The starting design was a nanobody that sat against helices of macrophage migration inhibitory factor from Giardia intestinalis, meeting them mainly through CDR2 and CDR3. All structures and binding outcomes described here are computer predictions, not measurements.

Target: MAYAHITLSHEFPIIEMDDFIKCTTQAICDATGKPEAYILVTASRENFVAGLLPQSQIFVQLTIVGVDDPFRSEQISKFICRRLLLYKKELASSQVNIVITYKPRGTLCVCGNQV

Starting nanobody: QVQLVESGGGLVQAGGSLRLSCAASGRTVSEYHVGWYRQAPGKQRELVAAITSDDITNYGDFVKGRFTISRGNAKNTVYLQMNSLSVEDTAVYYCAARDGRDLSGTLFALSSLQYWGQGTQVTVSS

Predicted complex (target, then binder):
């Protein structure tokens, strides 16, 4: 099971938000190996205040049910970033930032039941 | 249409190594996203390692740094180097590919793969 919220800058051009969400869902599916049916993606637009990440236009907050592995997290992050670059050719890797959080099994519920 | 043939499987002792090869013919393998998959008896087929047409790699969670996927364009072949093998790695290993230009779905989910090899058996003895 995985959940992601994508924050996009207001200035980042997207033709269709639903297509972007679908592409991101597919990227998470490919990166994590989880079935698409177990992946939820939401998105919003916000104003970015660039401190340490001055070029950021896309911020992905990915939550994965599983055990934290920093090496695996780096692989997942690189794969998602590259997949988004294939979707949107004007996108640079410096514009995409990804945070991965791991939650134990049983912390995500569907219809009130643990999954 | 690309055709895929796996080789390099066999019997190996736990802790040992094998290198699997996925030889492509008909088309250049660098035009494809390529994955290695495995299926143990009674289990569903699962992704082991993936390499995109532009050389971005990914691995299944169970690999834990033990396996490496690579592409040898001179031999039109994708390799899977498998180290530190355990009995749990015993399975039939399949090579599969998807057109590198087709972005209409997932790249490595089983339903998204367009071409499959016949598989090669890997058996790890304790």
């Amino acid at each position: 099971m995985a959940y992601a919220h994508i924050t996009l800058s207001h200035e980042f051009p997207i033709i269709e938000m639903d297509d972007f969400i679908k592409c991101t869902t597919q990227a998470i599916c490919d990166a994590t190996g989880k079935p698409e049916a177990y992946i939820l993606v939401t998105a919003s637009r916000e104003n970015f205040v660039a401190g340490l990440l001055p070029q950021s236009q896309i911020f992905v907050q990915l939550t994965i049910v599983g055990v934290d592995d920093p090496f695996r997290s780096e692989q997942i992050s690189k794969f998602i970033c590259r997949r988004l670059l294939l979707y949107k050719k004007e996108l640079a890797s410096s514009q995409v930032n990804i945070v991965i959080t791991y939650k134990p099994r049983g912390t995500l519920c569907v219809c009130g039941n643990q999954v | 249409q690309v055709q895929l043939v796996e080789s390099g499987g066999g019997l190996v002792q736990a802790g040992g190594s094998l290198r699997l090869s996925c030889a492509a013919s008909g088309r250049t393998v660098s035009e494809y996203h390529v994955g290695w998959y495995r299926q143990a008896p009674g289990k569903q087929r699962e992704l082991v390692a993936a390499i995109t047409s532009d050389d971005i790699t990914n691995y299944g969670d169970f690999v834990k740094g033990r396996f490496t996927i690579s592409r040898g364009n001179a031999k039109n072949t994708v390799y899977l180097q498998m180290n530190s093998l355990s009995v749990e790695d015993t399975a039939v290993y399949y090579c599969a590919a998807r057109d590198g230009r087709d972005l209409s779905g997932t790249l490595f989910a089983l339903s998204s793969l367009q071409y499959w090899g016949q598989g090669t058996q890997v058996t790890v003895s304790s």

Residues are numbered sequentially along each chain, without an antibody scheme. In the binder's CDR2, T52 and I56 lay against the target's F79, while D54 formed a salt bridge with target R82. Binder N58 touched target A31 and F79 amid several hydrogen bonds. The target's R72 was held by the backbone of binder Y59 and by a salt bridge from the framework residue D61.

In CDR3, L103 rested on target L86, and the G105 backbone was hydrogen-bonded to target R83. Binder T106 fitted against target Q26 and C29. The backbones of L107 and F108 both made hydrogen bonds to target D30, and the F108 ring joined the group around target F79.

Each step tested one mutation in the incumbent, the best design up to that point.

## Step 1: Position 106

Changing T to S at position 106 made predicted binding much weaker. The threonine had nestled against target Q26 and C29, whereas the serine variant could not be placed reliably. Serine keeps the hydroxyl but lacks the methyl group, which suggested that the methyl supplied useful packing or helped shape CDR3. The starting design remained the incumbent.

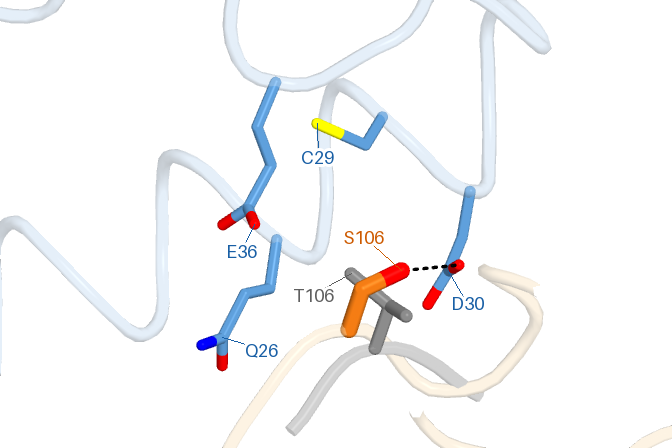
T to S at position 106, with the old side chain in gray, the new one in orange, and target Q26, C29, D30 and E36 in blue. Dashes in these pictures mark polar contacts in a single prediction; the text goes by what most predictions agree on, which may be fewer bonds.

## Step 2: Position 58

The mutation of N to I at position 58 came out ahead in the prediction. Asparagine had made hydrogen bonds to target R72 and to the backbone of D30 and A31. Isoleucine gave these up but stayed against A31 and F79. Nearby, binder T57 gained a hydrogen bond to target Q75, and binder D61 went from a salt bridge with R72 to simple contact.

A buried amide must shed its water, a cost that hydrogen bonds do not always repay, so a hydrocarbon may have suited this nonpolar patch better. I58 was carried forward.

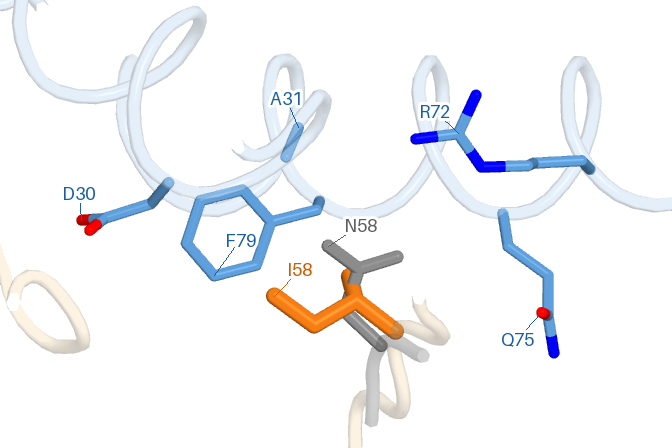
N to I at position 58, among target D30, A31, R72, Q75 and F79.

## Step 3: Position 106

Tried again, now alongside I58, T to S at position 106 fell far behind in the prediction and was discarded. The incumbent's threonine touched target D30 as well as Q26 and C29, and serine again yielded no dependable arrangement. The change in CDR2 had apparently not relieved the need for threonine in CDR3.

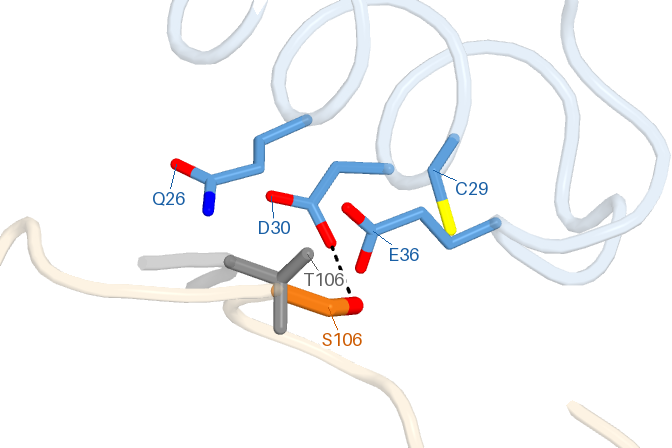
T to S at position 106, beside target Q26, C29, D30 and E36.

## Step 4: Position 105

Predicted binding was about the same after G to T at position 105. Glycine's backbone hydrogen bond to target R83 gave way to glancing contacts with Q26 and R83. The loop seemed to have room for a branched side chain but little for it to grip, and the incumbent kept its glycine.

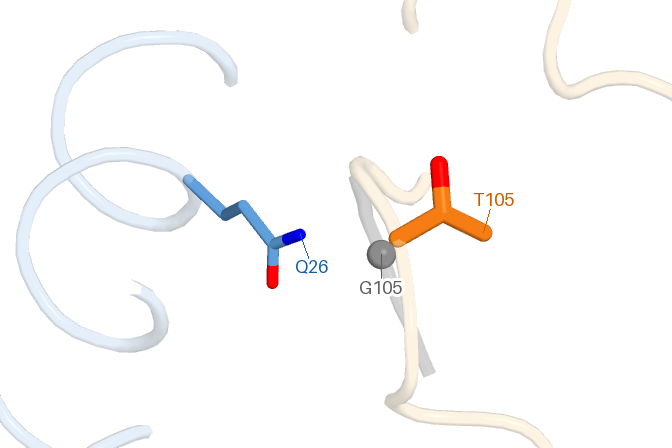
G to T at position 105, near target Q26.

## Step 5: Position 105

A second mutation at this site, G to N at position 105, was computed to be roughly neutral and was not adopted. Like threonine, asparagine only grazed target Q26 and R83, and the backbone hydrogen bond was absent. Together the two variants implied that neither this bond nor glycine's unusual flexibility was essential.

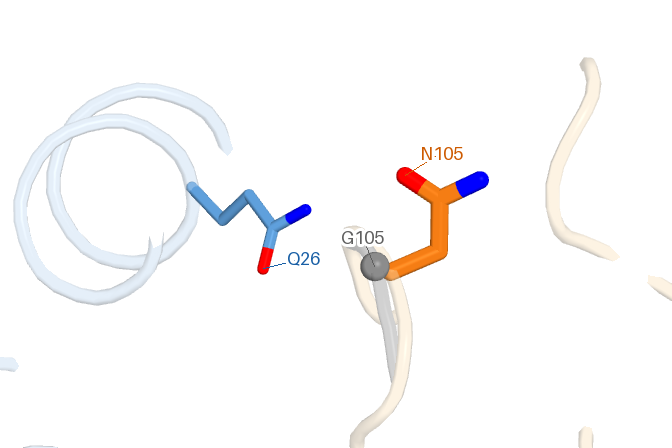
G to N at position 105, shown with target Q26.

## Step 6: Position 52

With T to N at position 52, the nanobody was predicted to bind far worse. The CDR2 threonine had leaned on target F79, and no convincing complex emerged once it was replaced. Asparagine is longer and more polar, so it plausibly made a poorer neighbor for an aromatic ring. T52 stayed.

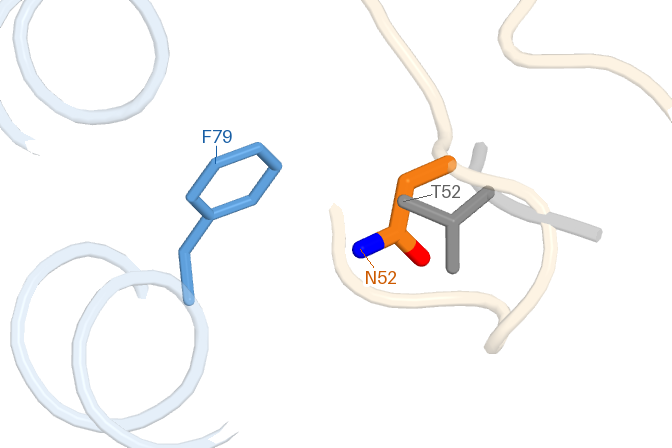
T to N at position 52, next to target F79.

## Step 7: Position 58

The mutation of I to R at position 58 was computed to be strongly unfavorable. Isoleucine had covered target A31 and F79, but the arginine variant had no trustworthy binding geometry. This site had accommodated both asparagine and isoleucine, so the likely difficulty was arginine's length and charge more than polarity as such. The incumbent retained I58.

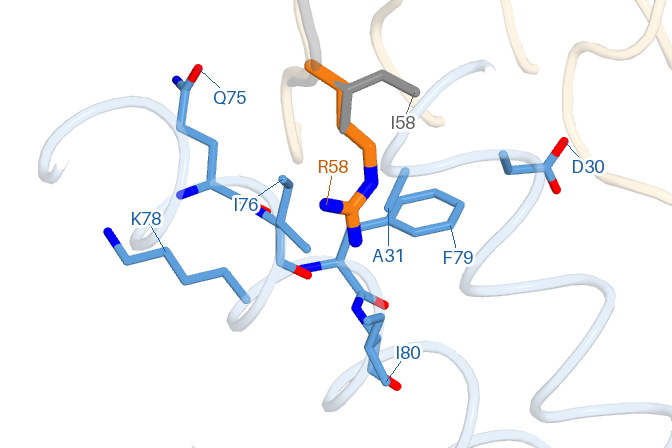
I to R at position 58, with the variant laid onto the earlier design's pose near target D30, A31, Q75 and F79.

## Step 8: Position 103

Predicted binding became much stronger with L to E at position 103. In the incumbent, this CDR3 leucine had touched target L86 and made a backbone hydrogen bond to R83. Glutamate preserved the L86 contact and formed a salt bridge with target R82, against which binder T52 now also settled. Meanwhile R83 lost its hydrogen bonds to the binder's backbone at positions 103 and 105, along with its contact with L107.

Glutamate's methylene groups can lie against a nonpolar neighbor while its carboxylate pairs with a cation. That combination probably suited a site where a leucine adjoined two arginines, enough to outweigh the losses at R83. The design with I58 and E103 became the incumbent.

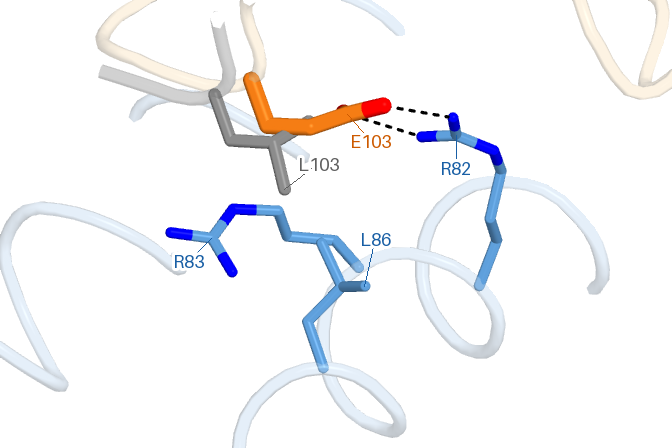
L to E at position 103, with target R82, R83 and L86.

## Step 9: Position 108

The variant with F to Y at position 108 came out far behind in the prediction and was set aside. Phenylalanine had placed its ring against target F79 while its backbone bonded to D30. With tyrosine, the binder's placement became uncertain. Since the only addition was a hydroxyl, the tip of the ring may have lacked either space or a suitable polar partner.

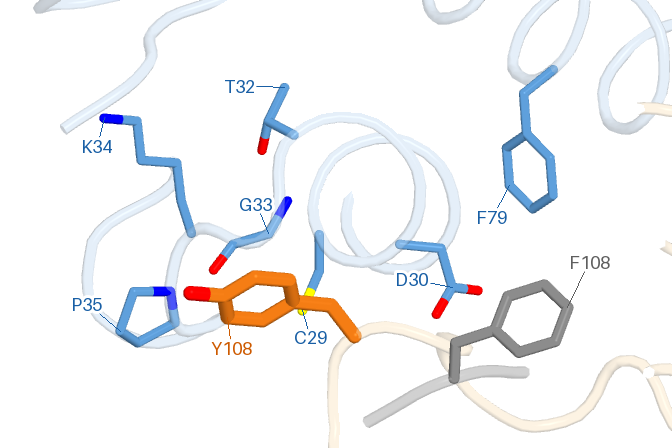
F to Y at position 108, superimposed on the earlier design's pose beside target C29, D30, G33 and F79.

## Step 10: Position 54

Reversing a charge, D to R at position 54, left predicted binding far weaker. The CDR2 aspartate had lain against target R82 and formed a salt bridge with it; the variant gave no reliable complex. Arginine would have put a bulky positive group next to another, presumably turning attraction into repulsion. D54 was kept.

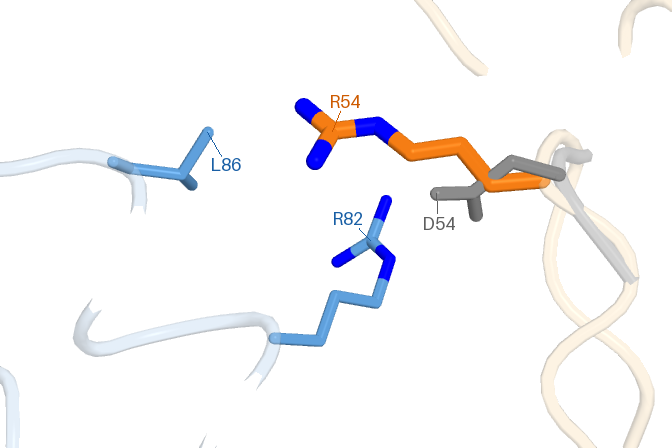
D to R at position 54, overlaid on the earlier design's pose with target R82 and L86.

## Step 11: Position 56

The mutation of I to T at position 56 finished about level with the incumbent in the prediction. Isoleucine had spanned target K78, F79 and R82, and the smaller threonine still reached F79 and R82. Both residues branch at the beta carbon, and that shared shape may have preserved the packing that mattered, leaving K78 dispensable. With no clear gain, I56 remained.

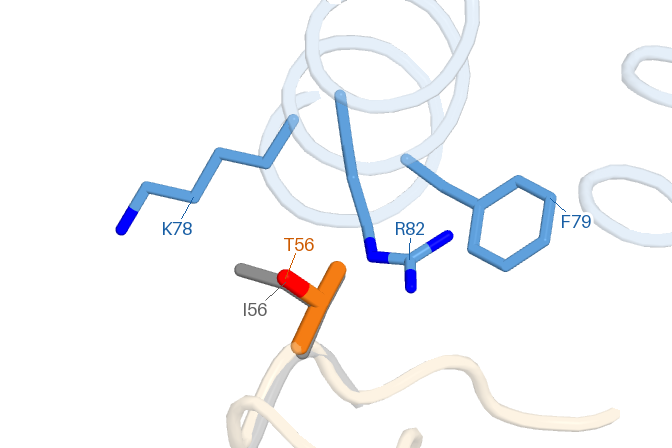
I to T at position 56, facing target K78, F79 and R82.

## Step 12: Position 108

Changing F to R at position 108 was computed to be highly unfavorable. Arginine kept the backbone hydrogen bond to target D30 but left F79, lying instead along C29, D30 and G33 and bonding to the backbone of the first two. The nanobody shifted, separating binder T52 from target F79, I58 from target A31, and Y59 from target F71.

The added hydrogen bonds apparently could not make up for the aromatic contact and the CDR2 packing lost with it. The incumbent was unchanged.

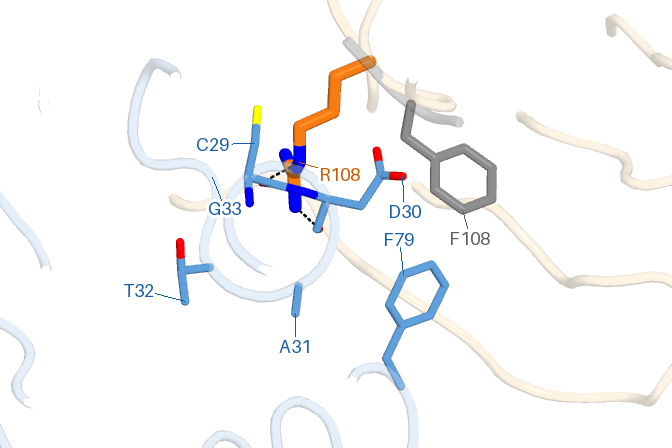
F to R at position 108, among target C29, D30, A31, G33 and F79.

## Step 13: Position 107

The nanobody was predicted to bind much worse after L to K at position 107. In the incumbent, leucine touched target F79 and its backbone bonded to D30. The lysine variant could not be positioned with confidence. A likely explanation was that it weakened the nonpolar cover of F79 while bringing a positive charge near target R82 and R83. L107 was retained.

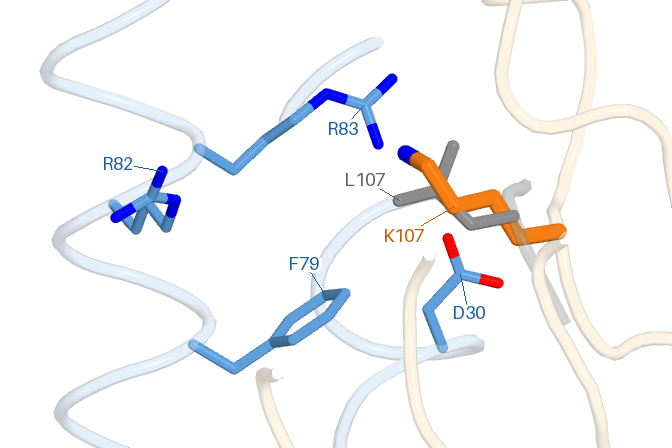
L to K at position 107, near target D30, F79, R82 and R83.

## Step 14: Position 108

Predicted binding weakened sharply with F to P at position 108, and phenylalanine stayed. No credible binding mode was found for the variant. Proline has neither an aromatic ring to set against target F79 nor a backbone amide hydrogen to donate to D30, and it also restricts the loop's shape. Any of these could have contributed, although tyrosine and arginine had shown that keeping the amide hydrogen was not enough.

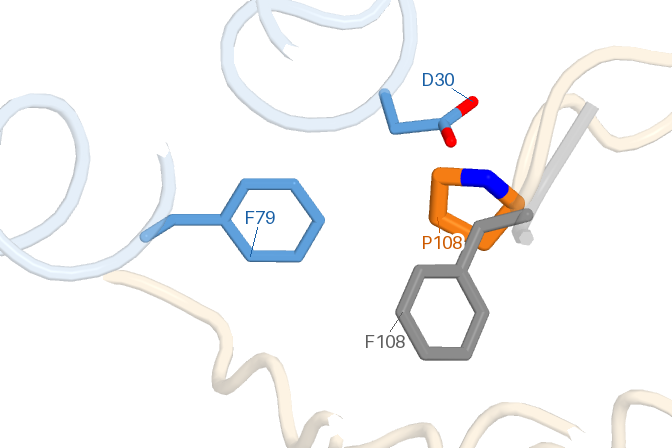
F to P at position 108, beside target D30 and F79.

## Step 15: Position 106

The mutation of T to Y at position 106 put the design far behind in the prediction and was dropped. Threonine had fitted against target Q26, C29 and D30, whereas the tyrosine variant found no well-defined seat. Its ring was probably too large for the space. Taken with the serine results, this suggested a closely fitted site that tolerated neither trimming nor much added bulk.

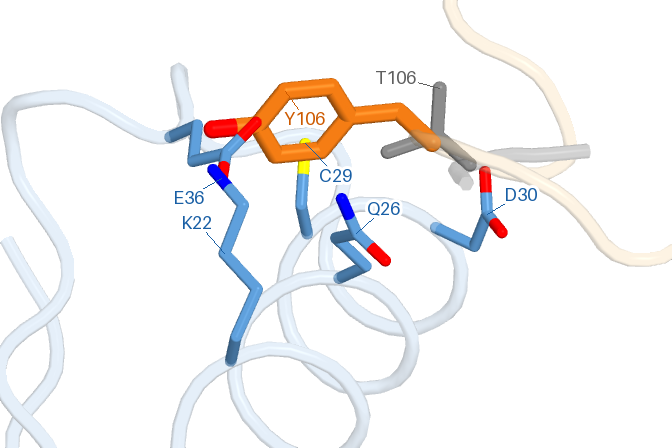
T to Y at position 106, placed on the earlier design's pose with target K22, Q26, C29, D30 and E36.

## Step 16: Position 56

With I to E at position 56, predicted binding was weaker. Of isoleucine's contacts with target K78, F79 and R82, glutamate retained only the last, and it formed no salt bridge despite the basic neighbors. Binder E103 gained a backbone hydrogen bond to target R83, but this did not close the gap. Because threonine had lost K78 without evident cost, the loss of F79 was the likelier cause. The incumbent kept I56.

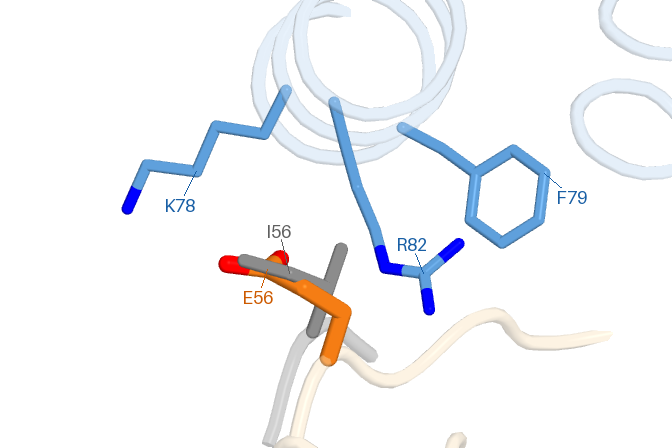
I to E at position 56, alongside target K78, F79 and R82.

## Step 17: Position 103

Shortening the acid, E to D at position 103, left predicted binding essentially unchanged. Aspartate maintained the salt bridge with target R82 and the contact with L86. It added a backbone hydrogen bond to R83, while binder D61 lost touch with target R72. The negative charge seemed to matter more than the exact reach of the side chain, and E103 stayed.

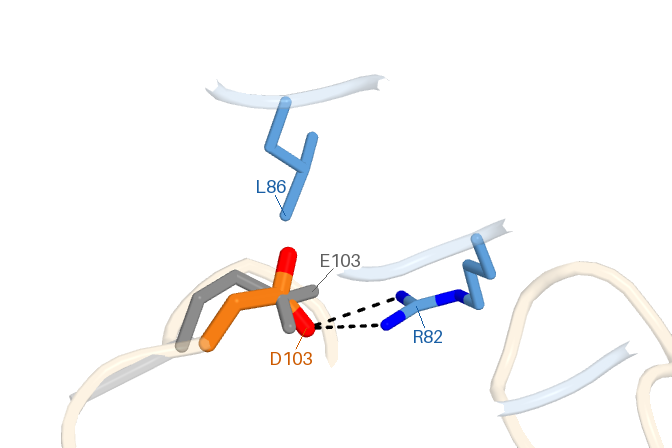
E to D at position 103, with target R82 and L86.

## The final design and the target's preferences

The best design carried two mutations, N to I at position 58 and L to E at position 103. It was predicted to bind far better than the starting nanobody, with moderate confidence in the modelled interface.

Final nanobody: QVQLVESGGGLVQAGGSLRLSCAASGRTVSEYHVGWYRQAPGKQRELVAAITSDDITIYGDFVKGRFTISRGNAKNTVYLQMNSLSVEDTAVYYCAARDGRDESGTLFALSSLQYWGQGTQVTVSS

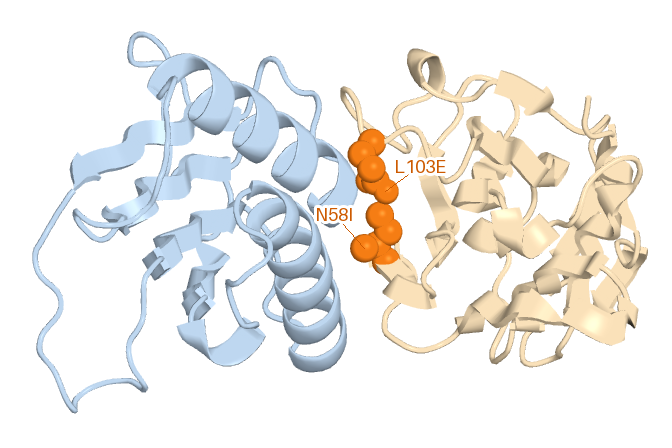
The whole final complex, with the target in pale blue, the binder in pale orange, and the mutated side chains I58 and E103 as orange spheres.

The predictions favored a largely nonpolar collar around target F79, built from binder T52, I56, I58, L107 and F108. Isoleucine was preferred to asparagine at position 58, and either isoleucine or threonine served at 56. No tested replacement matched threonine at 52, leucine at 107 or phenylalanine at 108. Beside this collar, the backbones of L107 and F108 held target D30, and position 106 called for threonine's compact, branched shape against target Q26 and C29.

Around target R82, the predictions favored acids on the binder: aspartate at position 54 and either glutamate or aspartate at 103. That preference did not extend to position 56, where contact with F79 appeared more valuable. Position 105 was permissive, accepting threonine or asparagine without benefit.

The changes to avoid, on this computed evidence, were positive side chains at binder positions 54, 58, 107 and 108, asparagine at 52, glutamate at 56, serine or tyrosine at 106, and proline or tyrosine at 108. At positions 106 and 108, even one missing methyl or one added hydroxyl, respectively, was enough to weaken predicted binding greatly.